# Side-chain swaps in a nanobody against the putative carnobacteriocin-BM1 immunity protein

The surface that this nanobody covers on the putative carnobacteriocin-BM1 immunity protein of *Carnobacterium* comprises two helical stretches, the loop between them and the C-terminal tail. Computation, rather than measurement, supplies every structure here and every verdict on whether a swap strengthens, weakens or maintains binding.

Target sequence: MIKDEKINKIYALVKSALDNTDVKNDKKLSLLLMRIQETSINGELFYDYKKELQPAISMYSIQHNFRVPDDLVKLLALVQTPKAWSGF

Starting nanobody: ELQLVESGGGLVQAGGSLTVSCAASGDISSIIISGWSRQAPGKERELVAEIILTGVTTYADTVKGRFTISRDNAKNTLYLQMNSLKPEDTAMYYCGAIQRRGGGAEYHWGQGTQVTVSG

The two are predicted to dock like this:
């Protein structure tokens, strides 16, 4: 139930993020996002997406001077956020 | 609302070291990404270091190997340790954070702390 809902949210955000031109132009991030999207189409569970997405989005942030599309911020929050946190 | 206050800037000789700090207060919930940017006179602002919630750090090539970002969750403080400083590192250094809000993200910056590298 919760696991399926979370995975569906991840795939929706990946699809939406790939519509962003600046995201498409980031080779490492866009290739990863396309692999995640392909996993969804094939019905496979992408087990390691958390470990791969975190550094990829962080590198995007550096390259774009902290200008991170909302879909990527949401995606990062979804894959790594523990229950309720505050501070740095 | 989230408040970010930098401190620790100053004058340092080339080759020296300096740590700047950023204290977060107010609404500190849901900070997803945080980091340090800098702006030198006549130059564009650049993000030099970043840390995400899980502790993954990323650096601009211009500072990689010399600067270290870290945090102290108990004190709600973000740090930038700067070693092997060069005159080119002279800039106003800004602490920044991205908070998750409802359906979007909010960006926050502090007022900055000046780092001047002489020599």
């Amino acid at each position: 139930m919760i696991k399926d809902e979370k995975i569906n949210k991840i795939y929706a955000l990946v699809k939406s993020a790939l519509d962003n031109t600046d995201v498409k132009n980031d080779k490492k991030l866009s290739l990863l996002l396309m692999r995640i999207q392909e996993t969804s189409i094939n019905g496979e569970l992408f087990y390691d997406y958390k470990k791969e997405l975190q550094p990829a989005i962080s590198m995007y942030s550096i390259q774009h001077n902290f200008r991170v599309p909302d879909d990527l911020v949401k995606l990062l929050a979804l894959v790594q956020t523990p229950k309720a946190w505050s501070g740095f | 609302e989230l408040q970010l206050v930098e401190s620790g800037g100053g004058l340092v000789q080339a080759g020296g070291s300096l740590t700047v700090s950023c204290a977060a207060s107010g609404d500190i919930s849901s900070i997803i990404i945080s980091g340090w940017s800098r702006q030198a006179p006549g130059k564009e602002r650049e993000l030099v270091a970043e840390i995400i919630l899980t502790g993954v750090t990323t650096y601009a090539d211009t500072v990689k190997g010399r600067f270290t970002i870290s945090r102290d969750n108990a004190k709600n403080t973000l740090y930038l340790q700067m070693n092997s400083l060069k005159p080119e590192d002279t800039a106003m250094y800004y602490c920044g954070a991205i908070q998750r809000r409802g359906g979007g993200a909010e960006y926050h910056w502090g007022q900055g702390t000046q780092v001047t590298v002489s020599g």

Numbering runs sequentially along each chain and follows no antibody scheme. In the starting design, the nanobody's CDR2 lies along the target helix bearing Gln54, Ser58 and Ile62. Framework, CDR1 and CDR3 residues gather around the target's Phe66, while CDR1 and the framework also hold its terminal Phe88. Each mutant is made from, and compared with, the current lead, which is initially this design.

## Ile52→Asn/Gly103→Leu

The Ile52→Asn/Gly103→Leu mutant ranks far lower than the current lead. Ile52 of CDR2 rests against the target's Gln54, Leu76 and Gln80, whereas Gly103 of CDR3 only grazes target Asp70 and Lys74. The mutant cannot be placed reliably. A polar amide may suit the site beside Leu76 poorly, or CDR3 may need glycine's flexibility, but the effects cannot be separated.

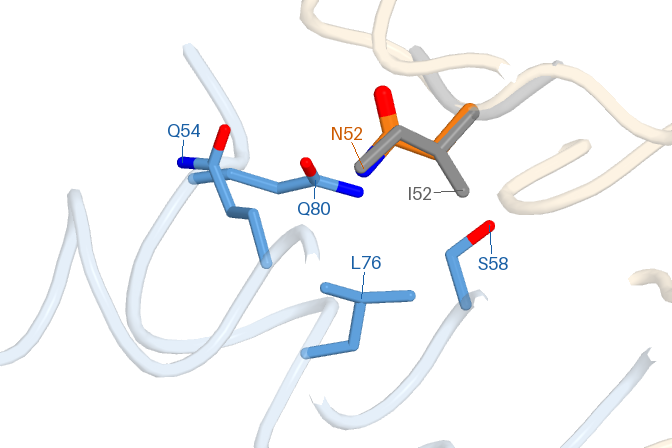
Ile52→Asn laid onto the earlier pose, with the old side chain in gray, the new one in orange and target Gln54, Ser58, Leu76 and Gln80 in blue. In every panel, a dashed line is a polar contact in that particular model; the text counts only contacts that most of the models share.

## Thr58→Trp/Gly96→Ile

Together, Thr58→Trp/Gly96→Ile are predicted to be strongly deleterious. Thr58 in CDR2 hydrogen-bonds to the target's Ser58 and fits against its Met59 and Ile62, while Gly96 in CDR3 lies at the edge of target Phe66. Both swaps add bulk, so crowding is plausible, although no dependable model of the complex shows it.

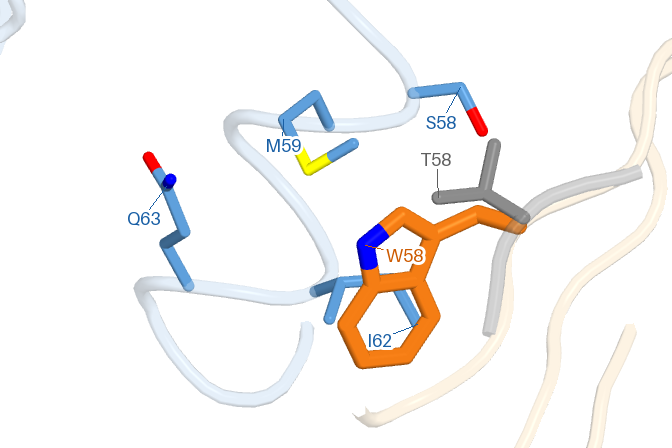
Thr58→Trp superimposed on the earlier pose, beside target Ser58, Met59, Ile62 and Gln63.

## Tyr59→Phe

Tyr59→Phe is predicted to be neutral and is not carried forward. With or without its hydroxyl, this CDR2 ring merely brushes the target's Ile62, which suggests a peripheral role. A new contact between the nanobody's Arg100 and target Lys74 brings no evident advantage.

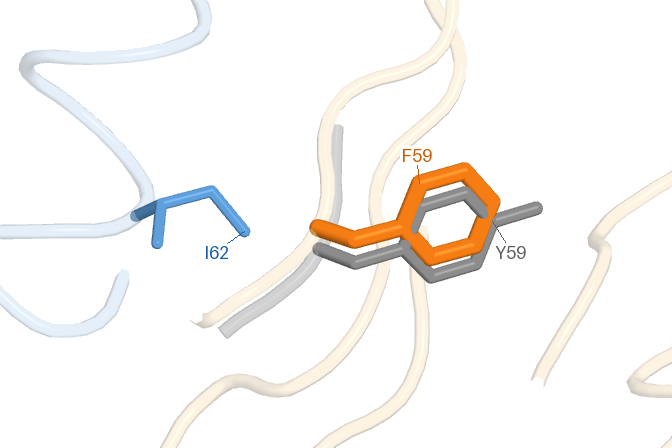
Tyr59→Phe next to target Ile62.

## Leu53→Ile/Tyr107→Ser

With Leu53→Ile/Tyr107→Ser, the ranking is essentially unchanged, and the current lead stays. In CDR2, isoleucine keeps leucine's contacts with target Pro82 and Trp85 but gives up Gln80 and Thr81. In CDR3, serine loses most of tyrosine's contact with target Phe66, along with its hydrogen bond to the Val68 backbone.

The bond from nanobody Thr58 to target Ser58 also disappears. New packing may compensate, as the nanobody's Cys22, Ile33 and Arg71 reach target Phe88, Val68 and Trp85, respectively.

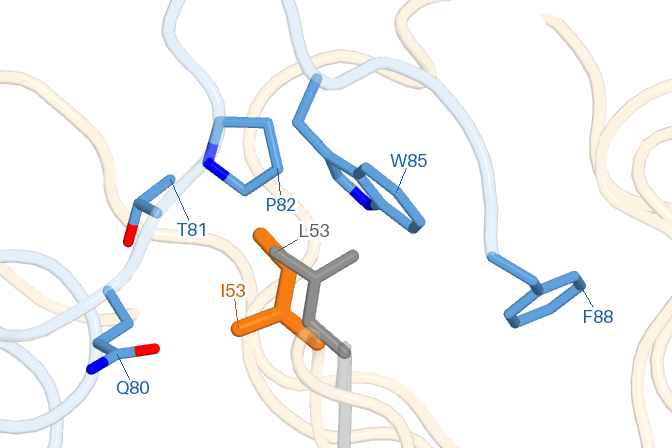
Leu53→Ile among target Gln80, Thr81, Pro82, Trp85 and Phe88.

## Thr54→Tyr

Thr54→Tyr sends the design far down the ranking. The CDR2 threonine hydrogen-bonds to the target's Gln54 and also lies against its Gln80. Tyrosine carries its hydroxyl much farther from the backbone and probably cannot reproduce this compact arrangement, though its own contacts remain uncertain.

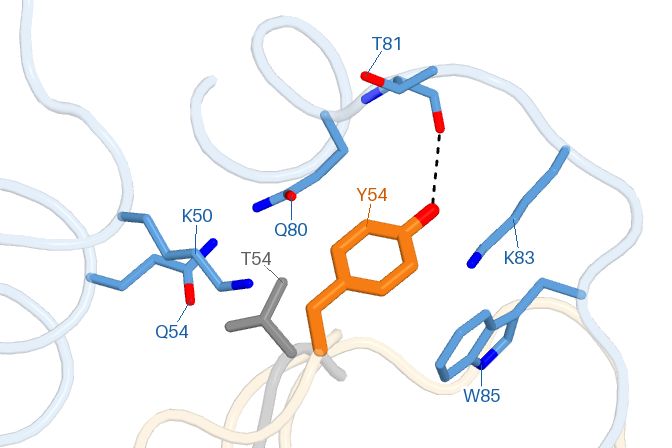
Thr54→Tyr with target residues including Gln54, Gln80 and Trp85.

## Ile98→Leu

The single swap Ile98→Leu is predicted to be highly deleterious. Ile98 of CDR3 nestles against Phe66 and Val68 in the target's loop, and the leucine mutant yields no trustworthy binding geometry. Because the two residues are isomers, shape is a likelier cause than hydrophobicity.

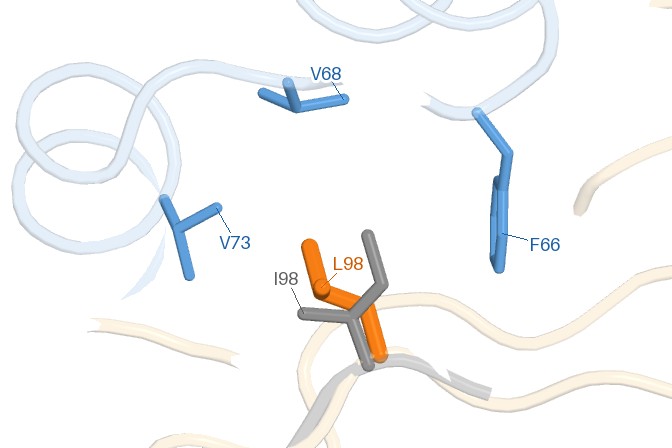
Ile98→Leu laid onto the earlier pose, near target Phe66, Val68 and Val73.

## Ile31→His/Gly96→Trp

Ile31→His/Gly96→Trp ranks far below the current lead. Histidine brings polarity to a CDR1 position that meets the target's Phe88, and tryptophan puts a large ring system where glycine skims target Phe66. Either could disturb the interface, and the modelled complex is too uncertain to say which.

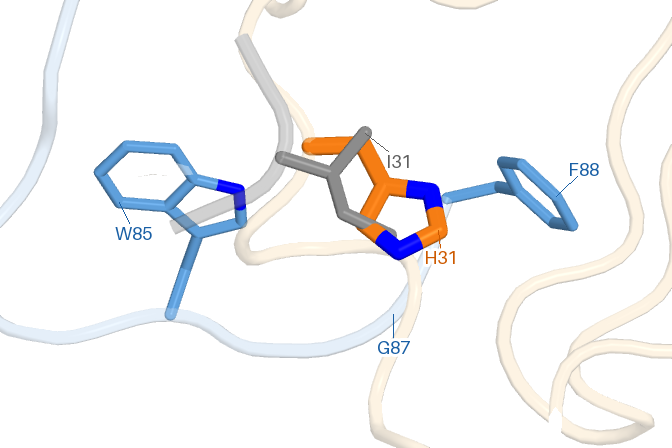
Ile31→His overlaid on the earlier pose, with target Trp85, Gly87 and Phe88.

## Ile52→Leu

The single swap Ile52→Leu is predicted to be highly beneficial, and this mutant becomes the current lead. Leucine retains the contacts with target Gln54 and Leu76 and exchanges Gln80 for Ser58, while the nanobody's Glu50 leaves target Phe66. Moving the branch point one carbon outward appears to seat the side chain better between the two helices.

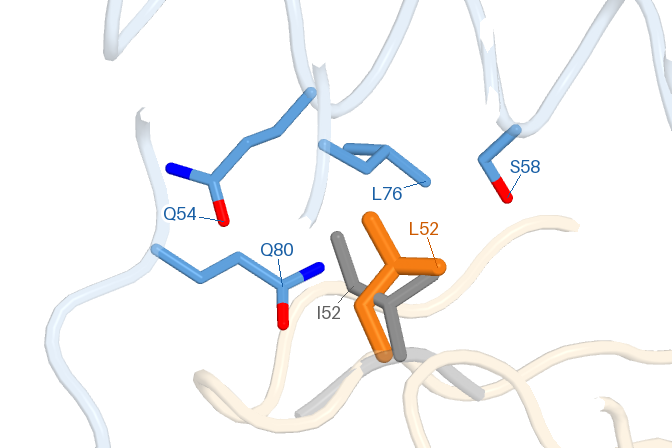
Ile52→Leu amid target Gln54, Ser58, Leu76 and Gln80.

## Gly35→Thr

A much lower rank follows from Gly35→Thr. This CDR1 glycine makes only glancing contact with the target's Phe66, and no reliable pose emerges with threonine. The absence of a side chain may be what leaves room for the target's ring.

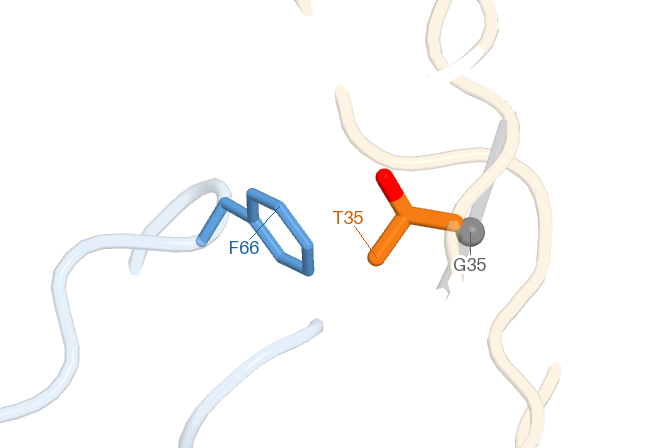
Gly35→Thr placed on the earlier pose, beside target Phe66.

## Arg100→Leu

Arg100→Leu ranks higher and joins Leu52 in the current lead. The CDR3 arginine scarcely reaches the target's Lys74 and Ala77, whereas leucine settles against Lys74, and the nanobody's Ile32 gains contact with target Val73. Leucine can use the hydrocarbon stem of lysine without bringing a like charge close to it, which may explain the gain.

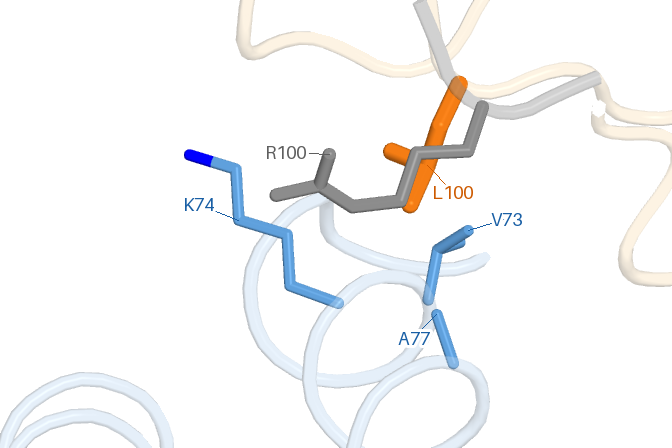
Arg100→Leu facing target Val73, Lys74 and Ala77.

## Thr58→His

The prediction for Thr58→His is deleterious. Histidine still hydrogen-bonds to the target's Ser58, but its packing shifts from target Met59 and Ile62 to Pro55. Threonine's value thus seems to include its close fit to the helix, which a hydrogen bond alone does not replace.

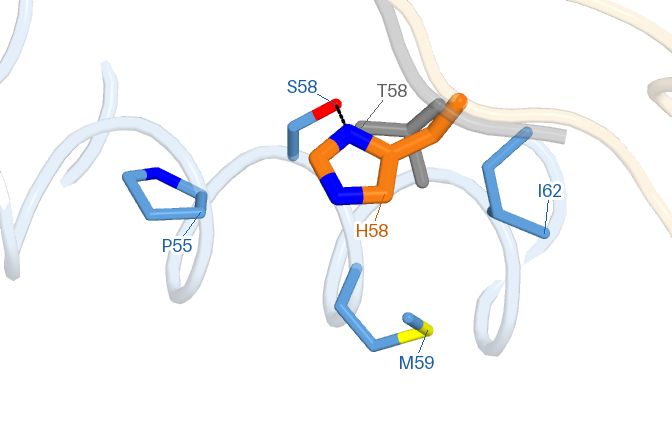
Thr58→His alongside target Pro55, Ser58, Met59 and Ile62.

## Tyr107→His

Tyr107→His ranks about level with the current lead, which keeps its tyrosine. Both rings lean on the target's Phe66, and the hydrogen bond moves from the backbone of target Val68 to that of Phe66. A smaller polar ring apparently serves equally well.

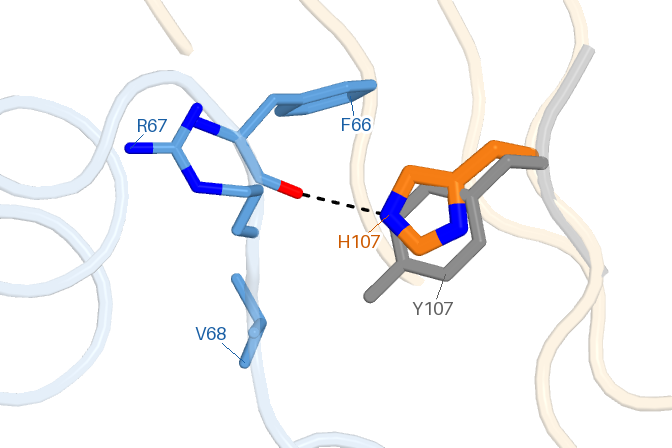
Tyr107→His by target Phe66, Arg67 and Val68.

## Ile31→Arg/Tyr59→His

The pair Ile31→Arg/Tyr59→His is predicted to be severely deleterious. In the current lead, Ile31 contacts the target's Gly87, and Tyr59 sits at the margin of target Met59 and Ile62. The mutant has no credible placement. The new charge in CDR1 may be responsible, but tolerance of phenylalanine at nanobody position 59 does not guarantee tolerance of histidine.

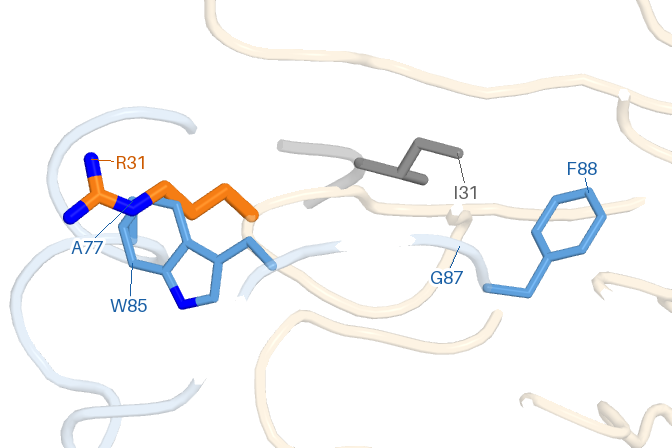
Ile31→Arg superimposed on the earlier pose, with target Ala77, Trp85, Gly87 and Phe88.

## Glu50→Ile/Gly96→Tyr

Glu50→Ile/Gly96→Tyr ranks lower. In CDR2, isoleucine touches the target's Ser58 and Ile62 but cannot form glutamate's hydrogen bonds to target Ser58 and Ser61. Tyrosine, like the glycine before it, hardly engages target Phe66.

Elsewhere, nanobody Arg45 and Leu47 gain contacts with target Phe66 and Ser61, respectively, while nanobody Ile33 leaves Phe66. Target Ser58 also loses its packing with the nanobody's Leu52 and its bond to Thr58. Erosion of this polar network is a reasonable explanation, although neither swap is tested alone.

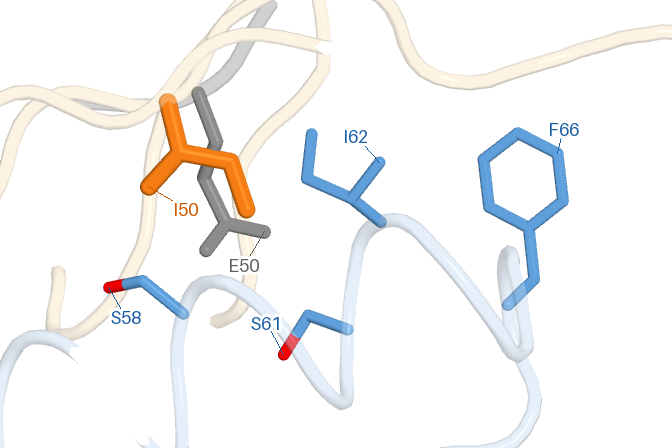
Glu50→Ile opposite target Ser58, Ser61, Ile62 and Phe66.

## Leu52→Pro/Leu100→Lys

The Leu52→Pro/Leu100→Lys mutant falls far below the current lead. Proline keeps target Gln54 but no longer reaches Ser58 or Leu76, and the nanobody's Thr54 and Thr58 lose their hydrogen bonds to the helix, perhaps because CDR2 is distorted. Lysine contacts target Ala77 in place of Lys74, consistent with charge repulsion. Added packing of nanobody Leu47 on target Ser61, and of nanobody Glu50 on target Phe66, does not make up the difference.

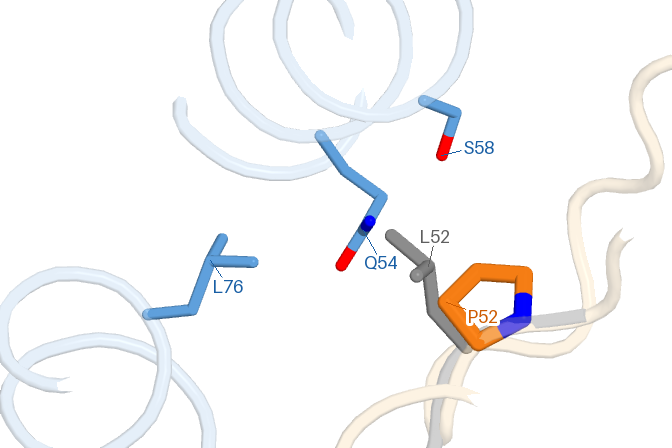
Leu52→Pro near target Gln54, Ser58 and Leu76.

## Ser34→Thr/Leu53→Phe

Ser34→Thr/Leu53→Phe is predicted to be beneficial, and both swaps enter the current lead. Where Leu53 meets Trp85 in the target's tail, phenylalanine lies across target Leu76, Ala77 and Gln80. In CDR1, serine's contact with target Phe88 gives way to a faint one between threonine and target Phe66.

The nanobody's Cys22 and Ala24 also release Phe88, and its Ile28 loses a backbone hydrogen bond to target Gly87. Aromatic packing at the helix end may outweigh these losses, but the gain belongs to the pair.

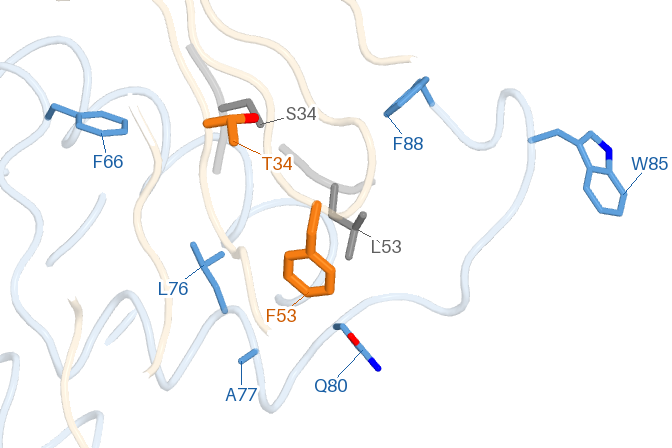
Ser34→Thr/Leu53→Phe with target Phe66, Leu76, Ala77, Gln80, Trp85 and Phe88.

## Ile98→Met

Ile98→Met lowers the rank. Methionine preserves isoleucine's contacts with target Phe66 and Val68 but loses Val73, while the nanobody's Ala24, Ile31 and Thr34 pick up target Phe88. Taken with the leucine result, this suggests that the site prefers the compact, β-branched shape of isoleucine.

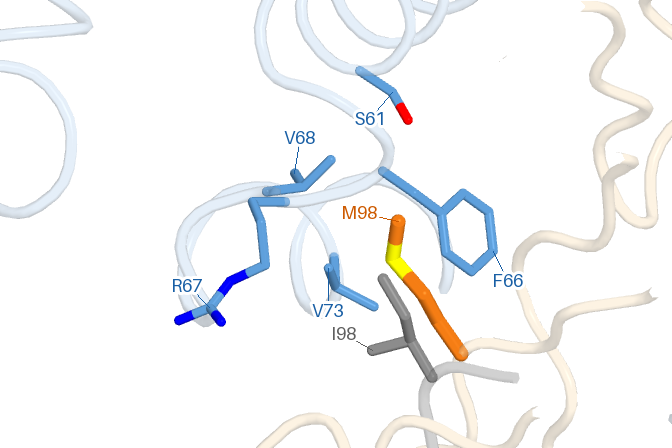
Ile98→Met among target Ser61, Phe66, Arg67, Val68 and Val73.

## What the target asks of a binder

The best design overall carries Ser34→Thr/Ile52→Leu/Leu53→Phe/Arg100→Leu. It ranks far higher than the start, and its interface is predicted with confidence.

Final nanobody: ELQLVESGGGLVQAGGSLTVSCAASGDISSIIITGWSRQAPGKERELVAEILFTGVTTYADTVKGRFTISRDNAKNTLYLQMNSLKPEDTAMYYCGAIQLRGGGAEYHWGQGTQVTVSG

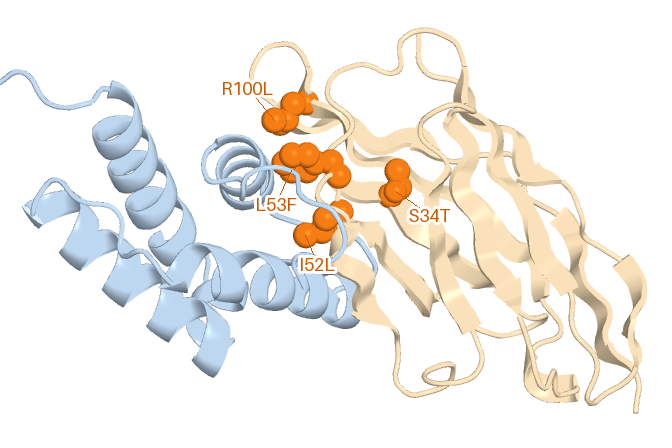
The whole final complex, with the target in pale blue, the nanobody in pale orange and the side chains that differ from the start as orange spheres.

Along the target helix from Gln54 to Ile62, the predictions favor closely fitting hydrogen-bonding partners, supplied by the nanobody's Glu50, Thr54 and Thr58. Toward the other helix they favor hydrophobic side chains: Leu52 reaching target Leu76, Phe53 (introduced with Thr34) covering target Leu76 and Ala77, and Leu100 against target Val73 and Lys74. The target's Phe66 is enclosed by the nanobody's Ile33, Leu47, Ile98, Tyr107 and Trp109. Of these, position 98 prefers isoleucine to similar residues, whereas position 107 is more permissive. Some contact with the target's tail appears dispensable.

The predictions disfavor rings at nanobody positions 54 and 58, and threonine in place of Gly35. Asparagine or proline at 52, histidine or arginine at 31, lysine at 100 and bulk at 96 also warrant caution, although each appears only alongside another swap.